Designing a nanobody against a clostridial lipoyl-binding domain

The target was a lipoyl-binding domain-containing protein from Clostridia, possibly just one domain of it. Its site comprised a strand near the N-terminus, a C-terminal helix and neighboring loops. All structures and binding outcomes here were predicted by computation, and none was measured.

Target sequence: MAEIITMPRLGSTMKEGTIIEWLKKEGDHIDEGEELFVVETSKLTNEVESEVEGFLLKILAEAADEDADETAAIPCQSPVCIIGEKDEDISDLLEQCK

Starting nanobody: DVQLVESGGGLVQPGGSLRLSCAASGDILRIVYSGWYRQAPGKQRELVATIDDNGDTDYADSVKGRFTISRDNAKNTVYLQMNSLRPEDTAVYYCNALAFKGPTIMRLYWGQGTLVTVSS

Backbone model:
Amino acid sequence: MAEIITMPRLGSTMKEGTIIEWLKKEGDHIDEGEELFVVETSKLTNEVESEVEGFLLKILAEAADEDADETAAIPCQSPVCIIGEKDEDISDLLEQCK
Amino acid sequence: DVQLVESGGGLVQPGGSLRLSCAASGDILRIVYSGWYRQAPGKQRELVATIDDNGDTDYADSVKGRFTISRDNAKNTVYLQMNSLRPEDTAVYYCNALAFKGPTIMRLYWGQGTLVTVSS
């Protein structure tokens, strides 16, 4: 069953973060605890681990390139990817992610 | 295990009113986005109304001015007040909700439906 992963709050004052690298690709199988992407904030840079097992079905927030500015930052709790069963139909879920 | 449960359907006369409720059974933290849909026999499911976590609403043209969607965040419940009901409002009404099940993860939940019949 598909789940939307959102930008985690990595510190008590964090409001947003920038994804600087995806460590997995769409179609990859993800174990719980596996590193998904790298987030940069004003205070830190960390790998974010998956809380769930499944397949990375869709990246919703692409990694920022090197010349991105603060407009590439993603608010906490905003969708960044979808993890679910292999080849799961996520069309209803995608419709809600606007 | 979480499910949405619709209630409040039934038989009503034209011009009458019903209030539908959509409540989560189980543990969710917060509804981000929710909607009411309906499906009459032999027809495609259609959107009726939506509400987001800011309280912003939207309605299908066929129900504007007659139906009101609202939410009670403390109860994780979404409502559809249906007034001035017409025979063409007869359908199975479904709710859905995009909701956080934990601090980071959201899931889309669907209810099983509640029948509304508008007839003399």

Numbering ran sequentially along each chain, with no antibody scheme. The nanobody's CDR3 loop paired with the target strand from Glu3 to Thr6, while CDR1 and framework residues also met the target. Each mutant was made from, and compared with, the working design, meaning the best so far.

The first mutant, L98Y with P103Q in CDR3, was likely very detrimental to binding. Leu98 had packed against target Ile4, and the Pro103 backbone had hydrogen-bonded to target Gln77. The mutant could not be placed reliably. A bulkier tyrosine or a loop freed of its proline might have been responsible.

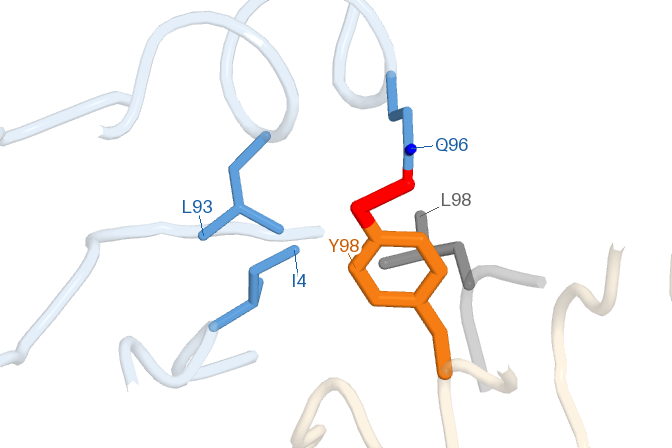
L98Y beside target Ile4, Leu93 and Gln96, with the old side chain gray, the new one orange and target residues blue. In every panel, a dashed line is a polar contact in that particular model; the description keeps to bonds found in a majority of the models.

Per the model, Y33R in CDR1 probably boosted affinity. Tyrosine had only rested against target Gln96, whereas arginine also hydrogen-bonded to it. Binder Asn96 gained a hydrogen bond to the same glutamine, and binder Leu98 now touched it and target Cys97. A long, flexible polar side chain seemed to suit this helix. This became the working design.

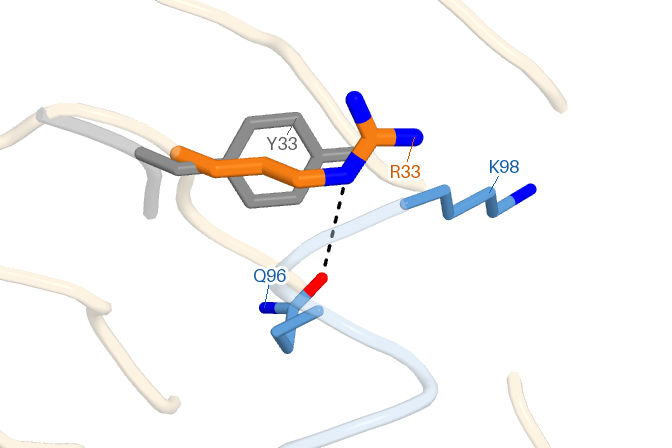
Y33R with target Gln96 and Lys98.

In the CDR3 mutant F100L, T104S and L108F, predicted recognition of the target was much poorer. Phe100 had lain against target Thr6 and Gln77, and Leu108 against the helix. Thr104 had bonded to target Thr6 and Glu51 and touched Pro8. With no dependable pose, the effects could not be separated.

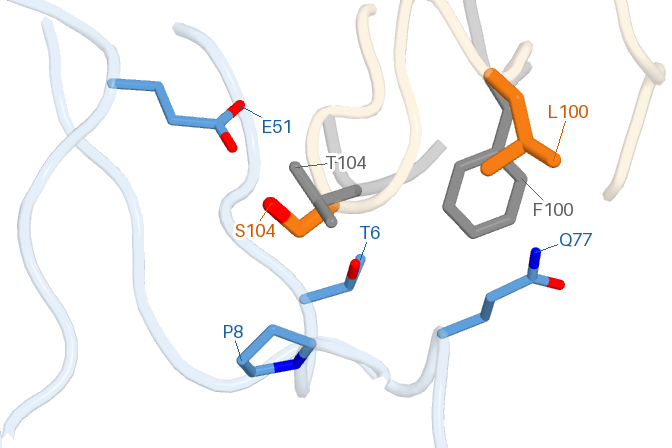
T104S and F100L with target Thr6, Pro8, Glu51 and Gln77.

For D58E in CDR2, the binding outlook was likely neutral. Aspartate had made no lasting contact, while the longer glutamate reached a salt bridge with target Lys98. Exposed ion pairs often barely repay the cost of shedding water, which may explain the tie. The mutation was not kept.

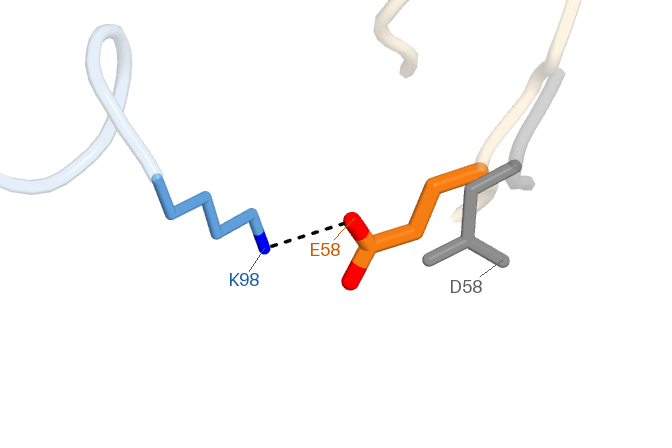
D58E with target Lys98.

Binding after L98H, F100T and T104H in CDR3 was predicted to be greatly reduced. No convincing complex emerged. Leu98 had packed on target Ile4, Gln96 and Cys97, and Phe100 on Thr6 and Gln77, so polar replacements plausibly cost hydrophobic contact. The histidine at 104 could have contributed too.

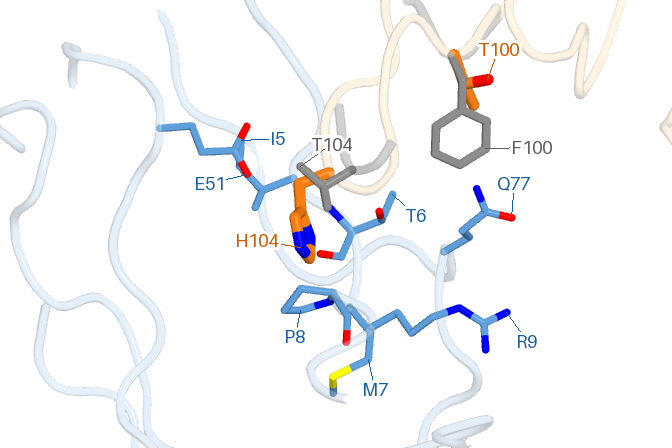
T104H and F100T laid onto the earlier design's pose, with target residues including Thr6, Pro8, Glu51 and Gln77.

In silico, the affinity of R107K in CDR3 was on par with the working design. Arginine had packed against target Met1 and Glu3 and formed a salt bridge with the latter, while lysine only grazed the target's first residues. That bridge therefore seemed dispensable, at least with the positive charge preserved. Arg107 stayed.

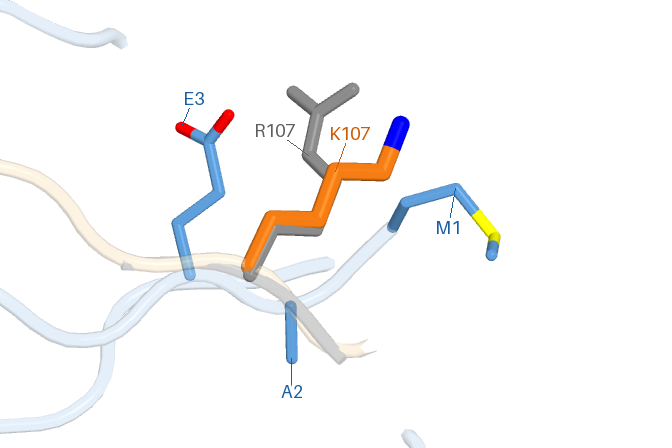
R107K with target Met1, Ala2 and Glu3.

G35K in CDR1 with L108V in CDR3 was likely detrimental to binding. Lysine packed on target Gln96, which glycine had hardly reached, and valine kept leucine's partners, Asp92, Leu93 and Gln96. Binder Arg33 and Trp110 gained hydrogen bonds, but framework Arg45 lost its salt bridge to target Asp92, and Leu98 left target Ile4. Either mutation might have shifted the fit against the helix.

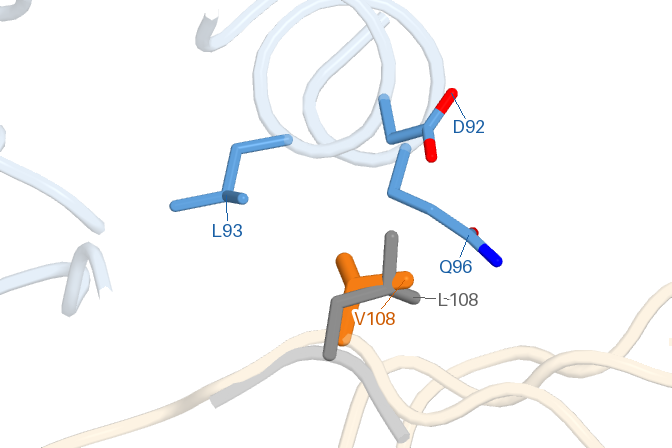
L108V with target Asp92, Leu93 and Gln96.

According to the model, R33T in CDR1 with P103G and I105L in CDR3 probably lowered affinity. Threonine touched target Gln96 without a hydrogen bond, and glycine lost the backbone bond to target Gln77. Leucine kept target Ile5 but gave up isoleucine's contacts with Glu3 and Glu51. These losses may have added up.

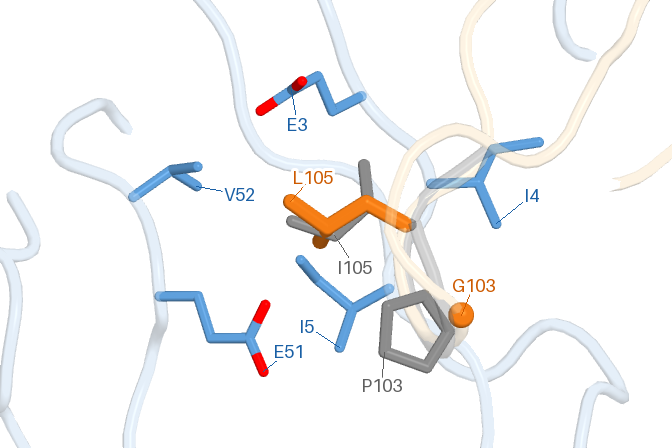
I105L and P103G with target Glu3, Ile4, Ile5, Glu51 and Val52.

With R33E in CDR1 and F100V in CDR3, modelled recognition was far poorer. No trustworthy pose was found. Glutamate reversed the charge beside target Gln96, and valine removed the ring lying on target Thr6 and Gln77. Either could have been enough.

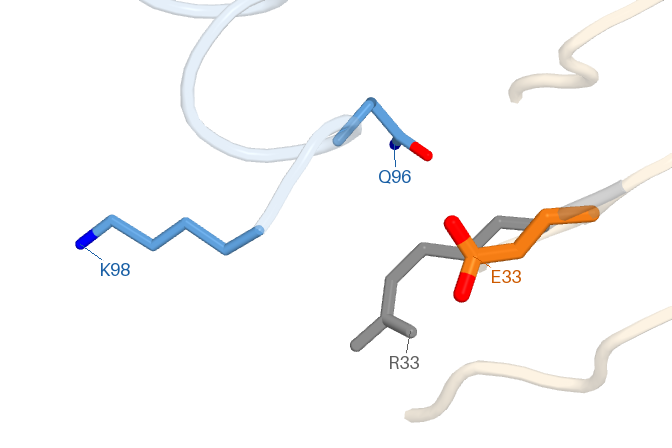
R33E with target Gln96 and Lys98.

The binding outlook for R33K was likely neutral. Lysine packed against target Gln96 without arginine's hydrogen bond. This suggested that a long, positively charged side chain mattered more here than that particular bond. Arg33 was retained.

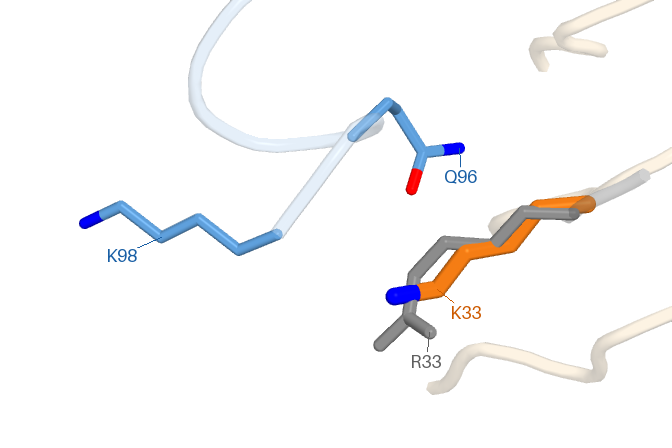
R33K with target Gln96 and Lys98.

After L98Y, F100T and M106P in CDR3, predicted binding fell sharply. The mutant had no reliable placement. Met106 had paired backbone to backbone with target Ile4 and packed on Ile4, Thr6 and Pro79. Proline lacks an amide hydrogen and suits such pairing poorly, although the changes to Leu98 and Phe100 clouded the blame.

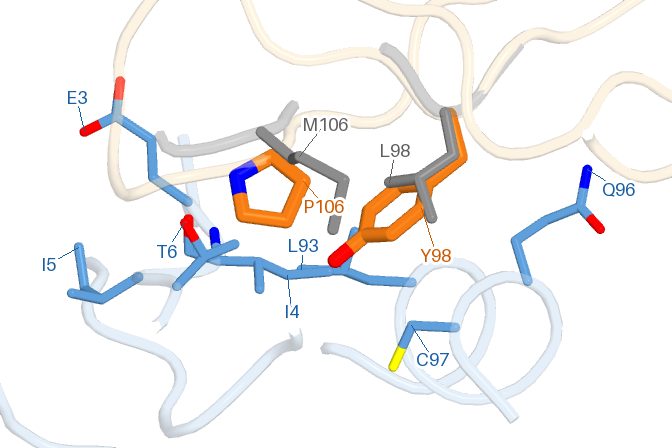
L98Y and M106P laid onto the earlier design's pose, with target residues including Ile4, Thr6, Leu93 and Gln96.

In silico, R30W and R33F in CDR1 with T104Y in CDR3 showed a steep decline in affinity. The CDR1 aromatics lost the arginines' hydrogen bonds to target Gln77 and Gln96. Tyr104 kept the backbone bonds to target Thr6 but not the bond to Glu51, and binder Arg45 lost target Asp92. Added bulk apparently did not replace these polar contacts.

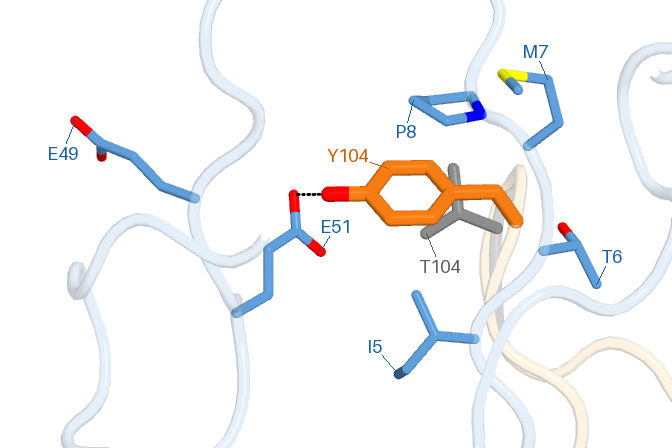
T104Y with target residues including Thr6, Pro8, Glu49 and Glu51.

F100I alone was likely very detrimental to binding. Isoleucine made no sustained contact where phenylalanine had covered target Thr6 and Gln77. Binder Pro103, Ile105 and Leu98 also lost contacts, with target Gln77, Ile5 and Cys97 respectively. The broad ring seemed to seat CDR3 in a way that hydrophobicity alone could not, consistent with every earlier replacement of Phe100.

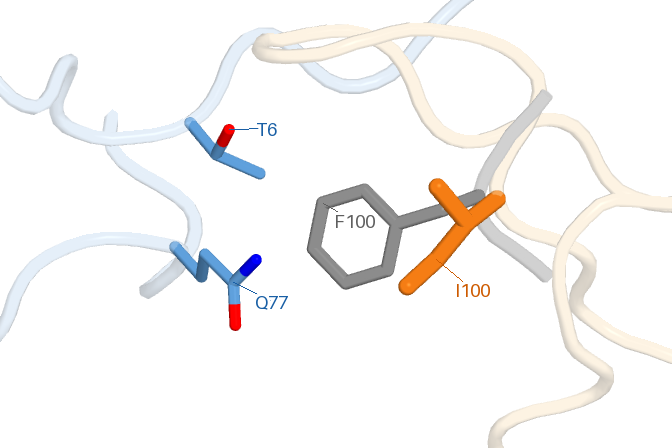
F100I with target Thr6 and Gln77.

Per the model, L98S, P103L and T104K in CDR3 probably lowered affinity greatly. Ser98 hydrogen-bonded to target Gln96 but left Ile4 and Cys97. Leu103 kept the backbone bond to target Gln77, and Lys104 formed a salt bridge with target Glu51. Binder Arg33 lost its bond to Gln96, and Arg107 its contact with target Met1. These exchanges did not clearly explain so large a drop.

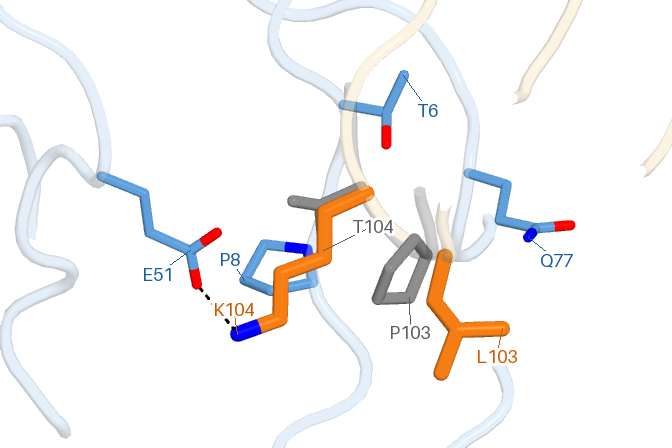
T104K and P103L with target Thr6, Pro8, Glu51 and Gln77.

In the T104I mutant, predicted recognition was intact. Isoleucine preserved the backbone bonds to target Thr6 and the contact with Pro8, and packed on Glu51 instead of hydrogen-bonding to it. Both side chains are beta-branched and favor strands, so shape probably counted for more than the hydroxyl. Thr104 stayed.

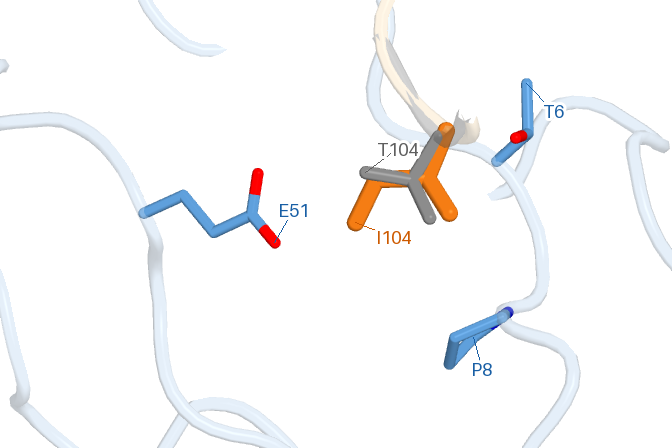
T104I with target Thr6, Pro8 and Glu51.

For T57I with D58E in CDR2, the binding outlook was likely positive. Neither position held a steady target contact before or after. Binder Arg33 gained a bond to the backbone of target Gln96, while binder Asn96 lost its bond to that residue and Leu98 left target Ile4 and Cys97. Since D58E alone had been neutral, T57I or the pairing presumably acted indirectly. Both were carried forward.

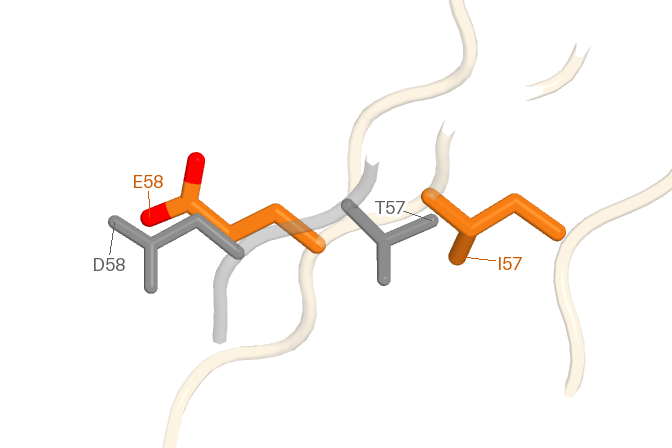
T57I and D58E, with no target residue close enough to be drawn.

Binding after R30S and R33L in CDR1 with E58K in CDR2 was predicted to be reduced. Serine lost the hydrogen bond to target Gln77, and leucine merely packed on target Gln96, whose side chain and backbone arginine had bonded. Binder position 58 stayed out of contact, and Ile105 left target Ile5. Losing the arginines was a plausible, though unisolated, cause.

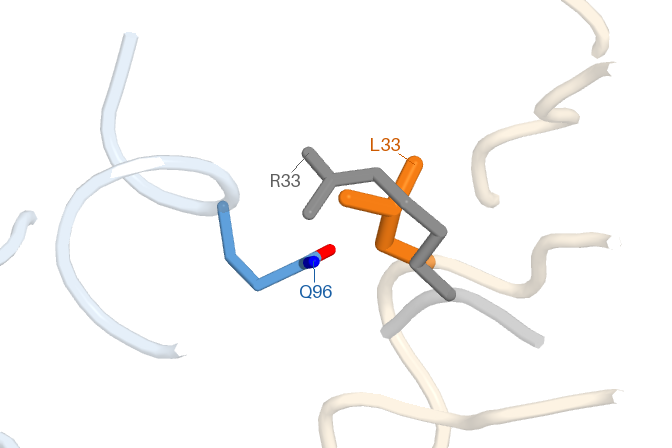
R33L with target Gln96.

In silico, the mutant with S34M in CDR1, N54R in CDR2 and A99V in CDR3 improved in affinity. None of these positions touched the target consistently, before or after. Binder Tyr109 gained packing on target Met1 and Trp110 a hydrogen bond to target Asp92, while Ile105 left target Ile5. The mutations may have adjusted the loops, but the contacts could not say which mattered. All were kept.

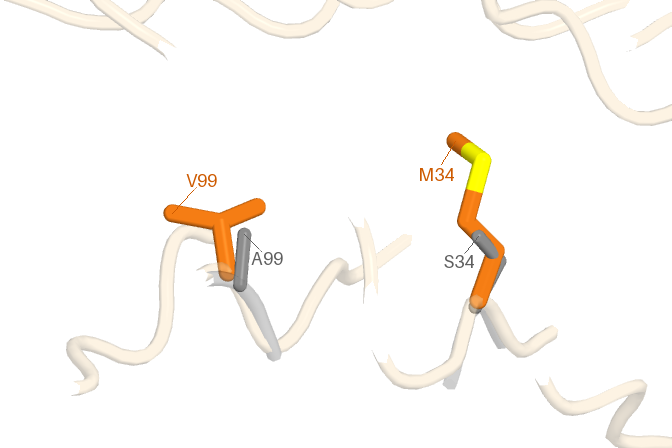
S34M and A99V, with no target residue close enough to be drawn.

That mutant was the best design overall, predicted to bind far better than the start through a confidently modelled interface. It carried Y33R, S34M, N54R, T57I, D58E and A99V.

Final nanobody: DVQLVESGGGLVQPGGSLRLSCAASGDILRIVRMGWYRQAPGKQRELVATIDDRGDIEYADSVKGRFTISRDNAKNTVYLQMNSLRPEDTAVYYCNALVFKGPTIMRLYWGQGTLVTVSS

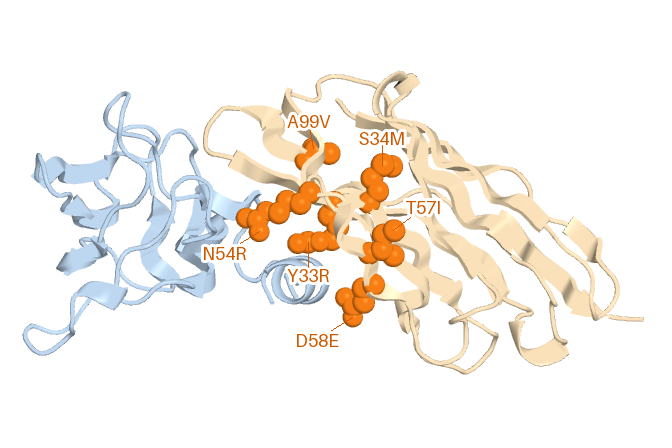
The final complex, with the target pale blue, the binder pale orange and side chains that differ from the start as orange spheres.

The predictions favored a CDR3 that paired with the target strand through the backbones of Thr104 and Met106, with aromatic Phe100 over target Thr6 and Gln77. Binder position 104 accepted threonine or isoleucine, and 107 arginine or lysine near target Glu3. At the helix, they favored a long, basic residue at binder position 33 facing target Gln96, supported by framework Tyr37, with Leu108 packing alongside and Arg45 and Trp110 engaging target Asp92. Binder Arg30 supplied a hydrogen bond to target Gln77, and changes outside direct contact also appeared useful. The clearest thing to avoid was losing the Phe100 ring. Replacing binder Leu98, Pro103 or Leu108, putting proline in the paired strand, or removing the basic CDR1 residues was also disfavored, though only in combination with other mutations.